The target was DNA ligase (ATP) from an Acidobacteriota bacterium.

Target sequence: MTHTCFVCGWSEPRGSRPFFAALLLGIPDEQGELRYVGRVASGFTDAQLGLVWKQLQALKSRTSPLAVIPETKERAHWVKPKLAVRVQFSGWMKDGRLRRPVFEGLEIDARRERAHKERSAIAADATRRD

Starting antibody Fv, numbered sequentially along each chain: VH: QVQLQESGAEVMKPGASVKISCKATGYTFTDYYMEWMKQRPGGGLEYIGEIVPRNGETYYNEKFKGKATFTADTSSNTAYMQLSSLTSEDSAVYYCARRSGTLGYWGQGTTLTVSS VL: DIELTQSPATLSVTPGDSVSLSCRASQSVDNVLHWYQQKSHEPPRLLIKYASIRESGIPSRFSGSGSGTDFTLSINSVETEDFGMYFCGQFDSDPITFGGGTKLEIK

Here is the predicted structure of the unmutated complex.
């Protein structure tokens, strides 16, 4: 199973791992509020870790963008929820979190593509009604 | 039924301090930021800052550093804002509000009048 | 700080008129802009969140649009209960900031 999530923060690294231990993930509900769906810690190449880390530094936020402030074991660092990522997971946990999520890639181009398609669909629909 | 009940109106002398309370009911107090706003007569809203009730972390708008101090009591589900060294510029209505992404729930407001 | 400029400052209308209120940000706030109504001696009431999403319980005559820097609150067929102040607030960047407001008053 795959899902697109917004990066809402990152957790403090432990040991020798550079940058971050995990990305803290959110999914918007119908009201536009971000629900915490867990953390992703695996599936990054070394190059991807550095790339994602650079983008997170531009998005630092003092406050969590999540509707409910999640409890975390490691110190959390919040970001504006502007970075979309694709994760693979094995199902939904009973509390609504992702089971065993694995990072697959960034979705920046997919967001731009979706916005473009929505504008094109609206224009096509308006022409059809004429 | 989320409710935020603020303490009553205050009349204070210049140089004094005041502590405004905001009691939360109808939700898990430690799950949300508590925000504080100021509104002068005929003026817009000003953001003062916030507290994380779970761990006591605070943020103050630079404009209010040294003026406002936030605390929270998780045993009584009550947030507090203390304003120090009061001047006539502090005369305003003060609101607490719960943040979940936006401010959907506000206290009724506490009117503070500072006069000599 | 992100400055929010609301226009017009005052809008005088009769019940049944349709109106649009403008909020312009000094830099992009994406869609993280919210609209509030405030009546005399009352706290602000959330109307529209994330530029376009109506809060639960808000009448359908209220709608919001825009993104980035230019936002609009529309009220279709104003009712007598709608008179009061309207503020926009941006929650995208610290510190949170609000516009100066638009007063909607009876003509």
């Amino acid at each position: 199973m795959t899902h697109t999530c917004f990066v809402c923060g990152w957790s403090e690294p432990r040991g020798s791992r550079p940058f971050f231990a995990a990305l803290l993930l959110g999914i918007p509900d119908e009201q536009g509020e971000l629900r915490y769906v867990g953390r992703v810690a695996s599936g990054f190449t070394d190059a991807q870790l550095g790339l994602v880390w650079k983008q997170l530094q531009a998005l630092k936020s003092r406050t969590s963008p999540l509707a409910v402030i999640p409890e975390t074991k490691e110190r959390a660092h919040w970001v504006k929820p502007k970075l979309a990522v694709r994760v693979q997971f094995s199902g939904w946990m009973k509390d609504g979190r992702l089971r065993r999520p694995v990072f697959e890639g960034l979705e920046i181009d997919a967001r731009r593509e979706r916005a473009h398609k929505e504008r094109s669909a609206i224009a096509a629909d308006a022409t059809r009604r004429d | 039924q989320v409710q935020l009940q603020e303490s009553g109106a205050e009349v204070m002398k210049p140089g004094a301090s005041v502590k405004i309370s905001c009691k939360a009911t109808g939700y898990t107090f430690t799950d949300y930021y508590m925000e504080w706003m100021k509104q002068r007569p005929g003026g817009g809203l000003e953001y003062i800052g916030e507290i994380v009730p779970r761990n006591g972390e605070t943020y103050y708008n630079e404009k209010f550093k040294g003026k406002a101090t936030f605390t929270a009591d998780t045993s009584s589900n009550t947030a507090y804002m203390q304003l120090s060294s009061l001047t006539s510029e502090d005369s305003a209505v003060y609101y607490c509000a719960r943040r979940s992404g936006t401010l959907g729930y506000w206290g009724q407001g506490t009117t503070l009048t500072v006069s000599s | 700080d992100i400055e929010l400029t609301q226009s017009p400052a005052t809008l005088s209308v009769t019940p049944g008129d349709s109106v649009s209120l403008s909020c312009r940000a000094s830099q992009s706030v994406d869609n993280v802009l919210h609209w509030y109504q405030q009546k005399s001696h009352e706290p602000p009431r959330l109307l529209i969140k994330y530029a376009s999403i109506r809060e639960s319980g808000i009448p359908s005559r209220f709608s919001g649009s825009g993104s980035g820097t230019d936002f609009t609150l529309s009220i279709n067929s104003v009712e007598t209960e709608d008179f009061g102040m309207y503020f926009c607030g941006q929650f995208d960047s610290d510190p949170i900031t609000f516009g100066g407001g638009t007063k909607l008053e009876i003509k």

All structures and binding outcomes described here were computed, and none was measured.

## Candidate 1: VH Glu50→Tyr + VL Ile53→Asn

In the starting design, VH Glu50 formed a salt bridge with target Arg62, and VL Ile53 rested against target Gln31. Swapping both left predicted binding about the same, so the starting design remained the incumbent.

The tyrosine lay against target Arg62 and Thr63, while the asparagine only grazed Gln31. Ring packing, or a new salt bridge from VL Lys49 to target Glu33, may have offset the lost charge pair.

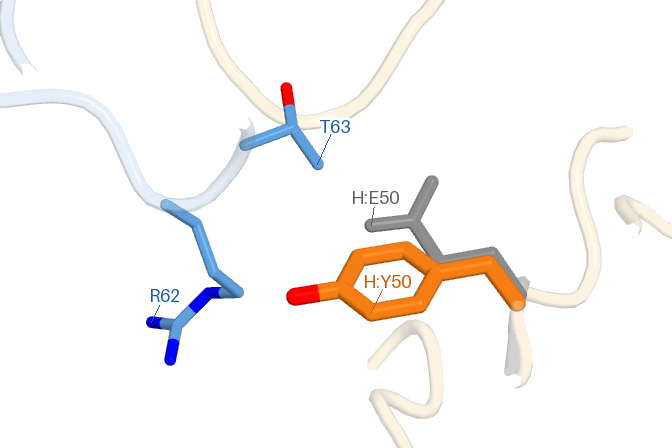
VH Glu50→Tyr beside target Arg62 and Thr63, with the old side chain gray, the new one orange and target residues blue. Here and below, any dashes link polar atoms that lie close in one sampled model; the description keeps to bonds found in a majority of the models.

## Candidate 2: VH Ser100→Gly + VL Asp92→Glu

VH Ser100, in CDR-H3, sat against target Ala67, and VL Asp92, in CDR-L3, paired with target Lys80 and Lys82. The candidate outperformed the starting design in silico and became the incumbent.

The glutamate kept those salt bridges and added packing against Lys80, while the glycine skimmed target Leu66 and Ala67 in a shifted pose. A longer acid and a smaller loop residue may have eased the fit, but neither swap was tested alone.

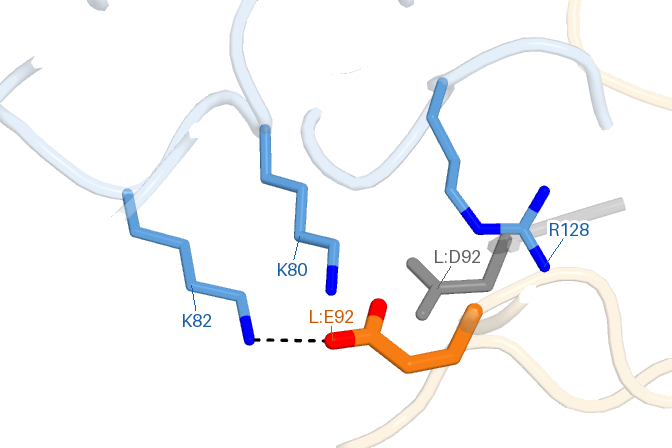
VL Asp92→Glu with target Lys80, Lys82 and Arg128.

## Candidate 3: VH Gly100→Lys + VL Lys49→Ser

VH Gly100 lightly touched target Leu66 and Ala67. VL Lys49, a framework residue, hydrogen-bonded to target Gln31 and formed a salt bridge with Glu33. The predicted loss was large, and the incumbent stayed.

The binder shifted, with the new lysine against target Glu33 and the serine making no lasting contact. Crowding in CDR-H3, the loss of the framework lysine's bonds, or both could be responsible.

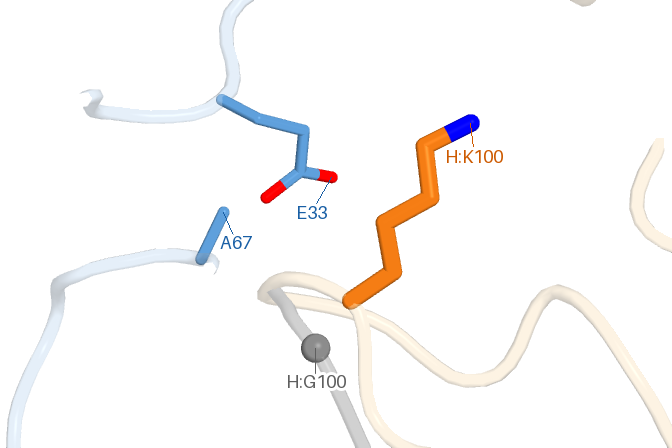
VH Gly100→Lys with target Glu33 and Ala67.

## Candidate 4: VH Asp31→Asn + VH Leu103→Ile

VH Asp31, in CDR-H1, leaned on target Val68 and shared a backbone hydrogen bond with Ile69. VH Leu103, in CDR-H3, had no regular target contact. This candidate was predicted to bind more tightly, and both swaps were carried forward.

Contacts at the swapped positions were unchanged, but the pose moved, adding packing between VH Glu50 and target Arg62, VH Arg54 and target Ile69, and VH Arg99 and target Thr63. Removing a charge or reshaping CDR-H3 may have helped indirectly.

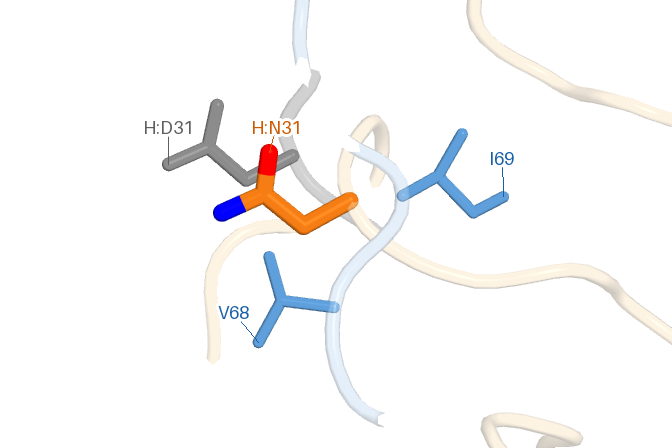
VH Asp31→Asn with target Val68 and Ile69.

## Candidate 5: VL Val32→Tyr

VL Val32, in CDR-L1, did not consistently reach the target. With tyrosine there, the candidate roughly tied the incumbent in silico and was set aside.

The ring only brushed target Lys80, Pro81 and Lys82, probably too lightly to matter, and VH Arg54 lost its packing against target Ile69.

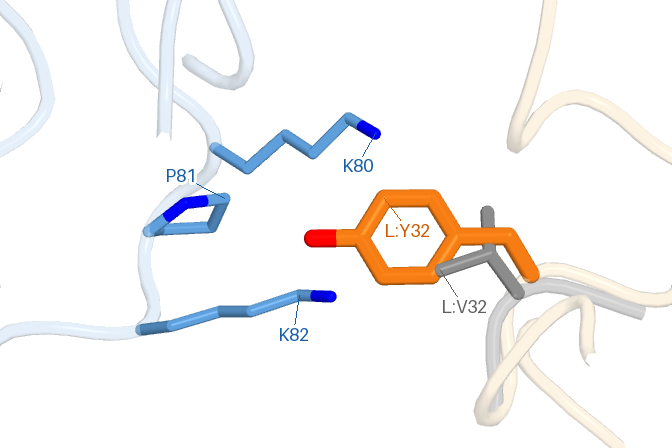
VL Val32→Tyr with target Lys80, Pro81 and Lys82.

## Candidate 6: VH Val52→Glu

VH Val52, in CDR-H2, had no stable partner on the target. This single swap produced a predicted gain and a new incumbent.

The glutamate settled against target Ile69, suggesting that reach mattered: its methylene groups can pack against a hydrophobic neighbour even without a salt bridge. Elsewhere, VL Ile53 gained packing against target Gln31, while VH Arg54 and VH Arg99 lost theirs against target Ile69 and Thr63.

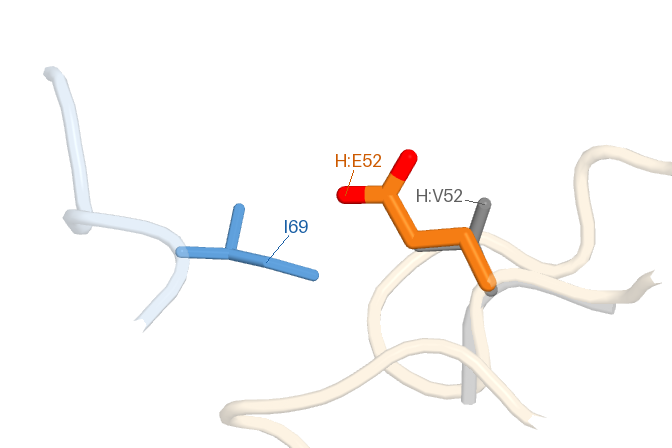
VH Val52→Glu with target Ile69.

## Candidate 7: VH Tyr59→Glu + VL Glu92→Tyr

VH Tyr59, in CDR-H2, lay against target Arg62, and VL Glu92 bridged to target Lys80 and Lys82. The candidate underperformed by a wide margin in silico and was dropped.

Both replacements still packed against the target, at Arg62 and Lys80 respectively, but the tyrosine could not form salt bridges with the lysines. That loss is a likely cause, though removing the VH ring may also have hurt.

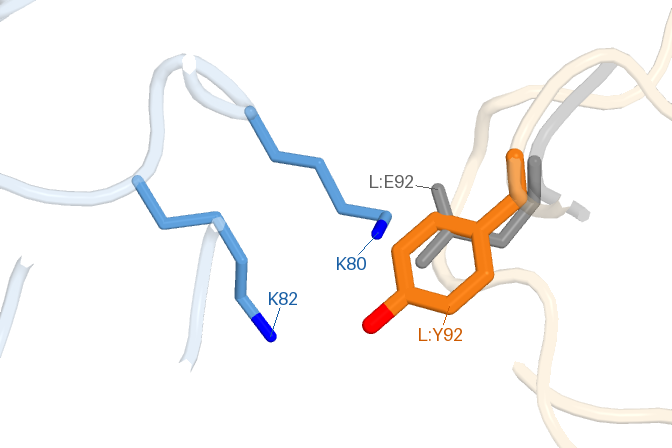
VL Glu92→Tyr with target Lys80 and Lys82.

## Candidate 8: VH Thr58→Ala

VH Thr58, in CDR-H2, made no persistent target contact. Predicted binding hardly moved, and the incumbent held.

Alanine made no contact either. Neighbouring VH Glu57 lost a salt bridge to target Arg75, which suggests that this pairing contributed little.

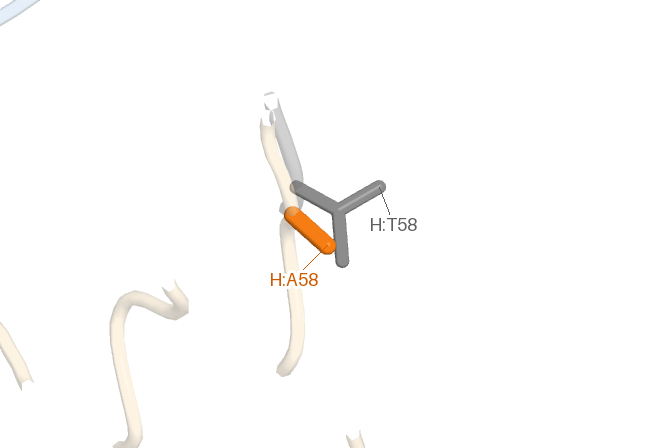
VH Thr58→Ala, with no target residue near enough to draw.

## Candidate 9: VL Asn31→Lys + VL Lys49→Gly

VL Asn31, in CDR-L1, had no steady partner, whereas VL Lys49 engaged target Gln31 and Glu33. The candidate was predicted to bind more weakly and was not kept.

Neither new residue held on to the target. In the altered pose, the backbones of VH Gly101 and VH Thr102 hydrogen-bonded to target Glu33, perhaps partly compensating. As in candidate 3, losing VL Lys49 is a plausible cause, but it was not isolated.

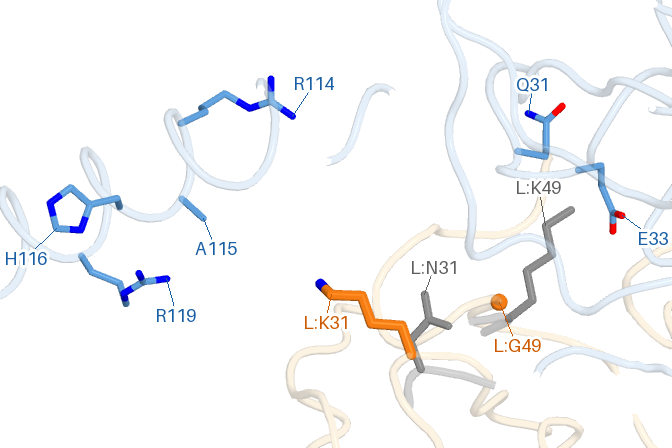
VL Asn31→Lys + VL Lys49→Gly with target Gln31, Glu33, Arg114, Ala115, His116 and Arg119.

## Candidate 10: VH Tyr33→Leu + VL Tyr50→Ser

VH Tyr33, in CDR-H1, nestled against target Thr63, Ser64 and Ile69 and hydrogen-bonded to the Ser64 backbone. VL Tyr50, in CDR-L2, grazed target Gly32 and Glu33. A large predicted loss left the incumbent in place.

Leucine still reached target Thr63 and Ile69 but lost Ser64, and the new serine had no lasting contact. Hydrophobic bulk alone may be a poor substitute for the ring and hydroxyl of VH Tyr33, although the VL swap could share the blame.

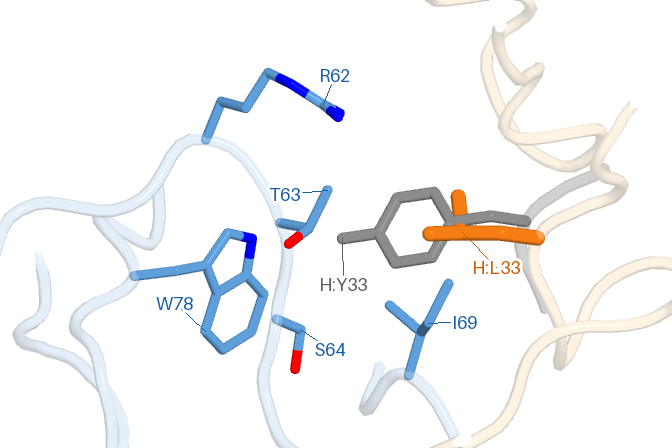
VH Tyr33→Leu with target Arg62, Thr63, Ser64, Ile69 and Trp78.

## Candidate 11: VH Gly101→Glu + VL Ile53→Met

VH Gly101, in CDR-H3, skimmed target Glu33, Pro65, Leu66 and Ala67, while VL Ile53, in CDR-L2, rested on target Gln31. This pair underperformed severely in silico and was discarded.

No reliable bound structure emerged, so there were no new contacts to read. One possibility is that glutamate crowded a tight space and was repelled by target Glu33.

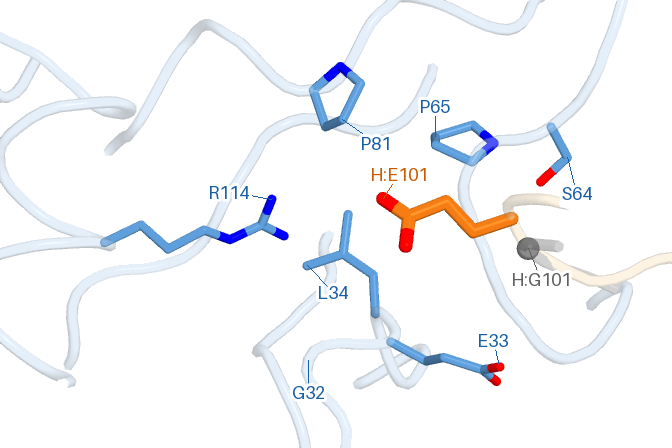
VH Gly101→Glu with target Gly32, Glu33, Leu34, Ser64, Pro65, Pro81 and Arg114.

## Candidate 12: VH Tyr33→Ser + VL Asp94→Ile

VH Tyr33 contacted target Thr63, Ser64 and Ile69, and VL Asp94, in CDR-L3, formed a salt bridge with target Arg62. Binding was predicted to be far weaker, so the incumbent remained.

The candidate could not be placed on the target with confidence. Removing a ring and a complementary charge that engaged the same target loop probably cost too much, though their shares are unknown.

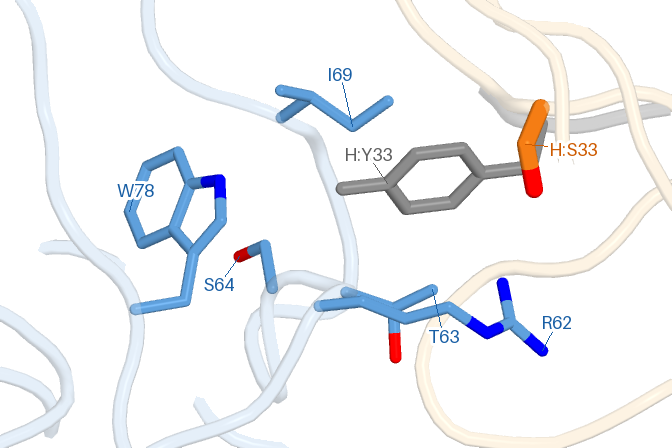
VH Tyr33→Ser laid onto the incumbent's pose, with target Arg62, Thr63, Ser64, Ile69 and Trp78.

## Candidate 13: VL Arg54→Asn

VL Arg54, in CDR-L2, made only glancing contact with target Gln31. The swap was essentially neutral in silico and was not adopted.

Asparagine touched the same residue just as faintly, consistent with a peripheral position.

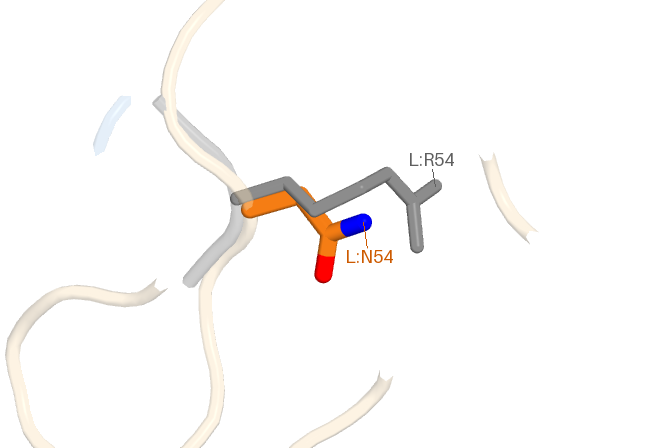
VL Arg54→Asn, with no target residue close enough to show.

## Candidate 14: VH Arg99→Ser

VH Arg99, in CDR-H3, sat near another positive charge, target Arg62. Swapping it brought a large predicted loss, and the incumbent stood.

No trustworthy pose resulted, and the earlier contacts do not explain why, since relieving repulsion might have been expected to help. The arginine may instead have supported the shape of the antibody's own loops.

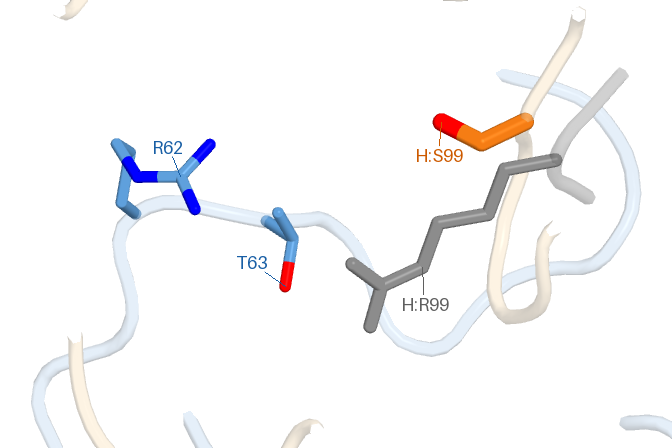
VH Arg99→Ser with target Arg62 and Thr63.

## What the predictions favor

Candidate 6 was the overall best, predicted to bind far more tightly than the starting design and with a confidently modelled interface. It carried VH Asp31→Asn + VH Val52→Glu + VH Ser100→Gly + VH Leu103→Ile + VL Asp92→Glu.

Final sequence: VH: QVQLQESGAEVMKPGASVKISCKATGYTFTNYYMEWMKQRPGGGLEYIGEIEPRNGETYYNEKFKGKATFTADTSSNTAYMQLSSLTSEDSAVYYCARRGGTIGYWGQGTTLTVSS VL: DIELTQSPATLSVTPGDSVSLSCRASQSVDNVLHWYQQKSHEPPRLLIKYASIRESGIPSRFSGSGSGTDFTLSINSVETEDFGMYFCGQFESDPITFGGGTKLEIK

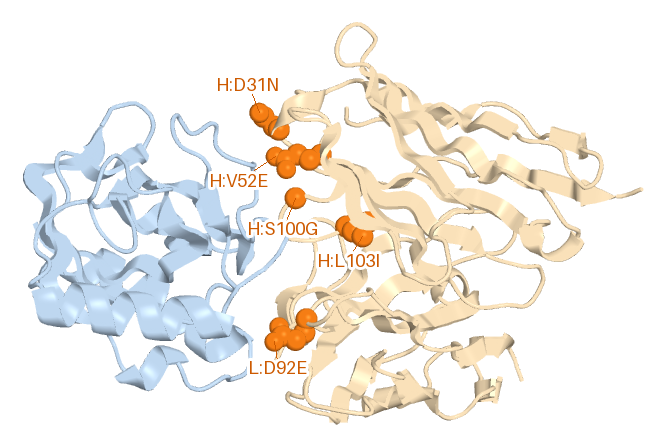
The final complex, with the target pale blue, the binder pale orange and side chains that differ from the start as orange spheres.

The predictions favor acids facing the target's basic residues: VL Glu92 at Lys80 and Lys82, VL Asp30 at Lys82, and VL Asp94 at Arg62. VH Glu50 also paired with Arg62, though tyrosine was tolerated there. Along the target loop from Thr63 to Ile69, they favor tyrosine at VH 33, a backbone hydrogen bond from VH 31, and the reach of glutamate at VH 52, the only gain traced to a single swap. Glycines at VH 100 and 101 appear to suit the close approach of CDR-H3, and VL Lys49 complements target Gln31 and Glu33.

The paired swaps argue against long, charged side chains at those glycines and against giving up VH Tyr33, VL Lys49 or the CDR-L3 acids. The most direct warning concerns VH Arg99: it looked unfavorable beside target Arg62, yet replacing it with serine was enough to cause a large predicted loss.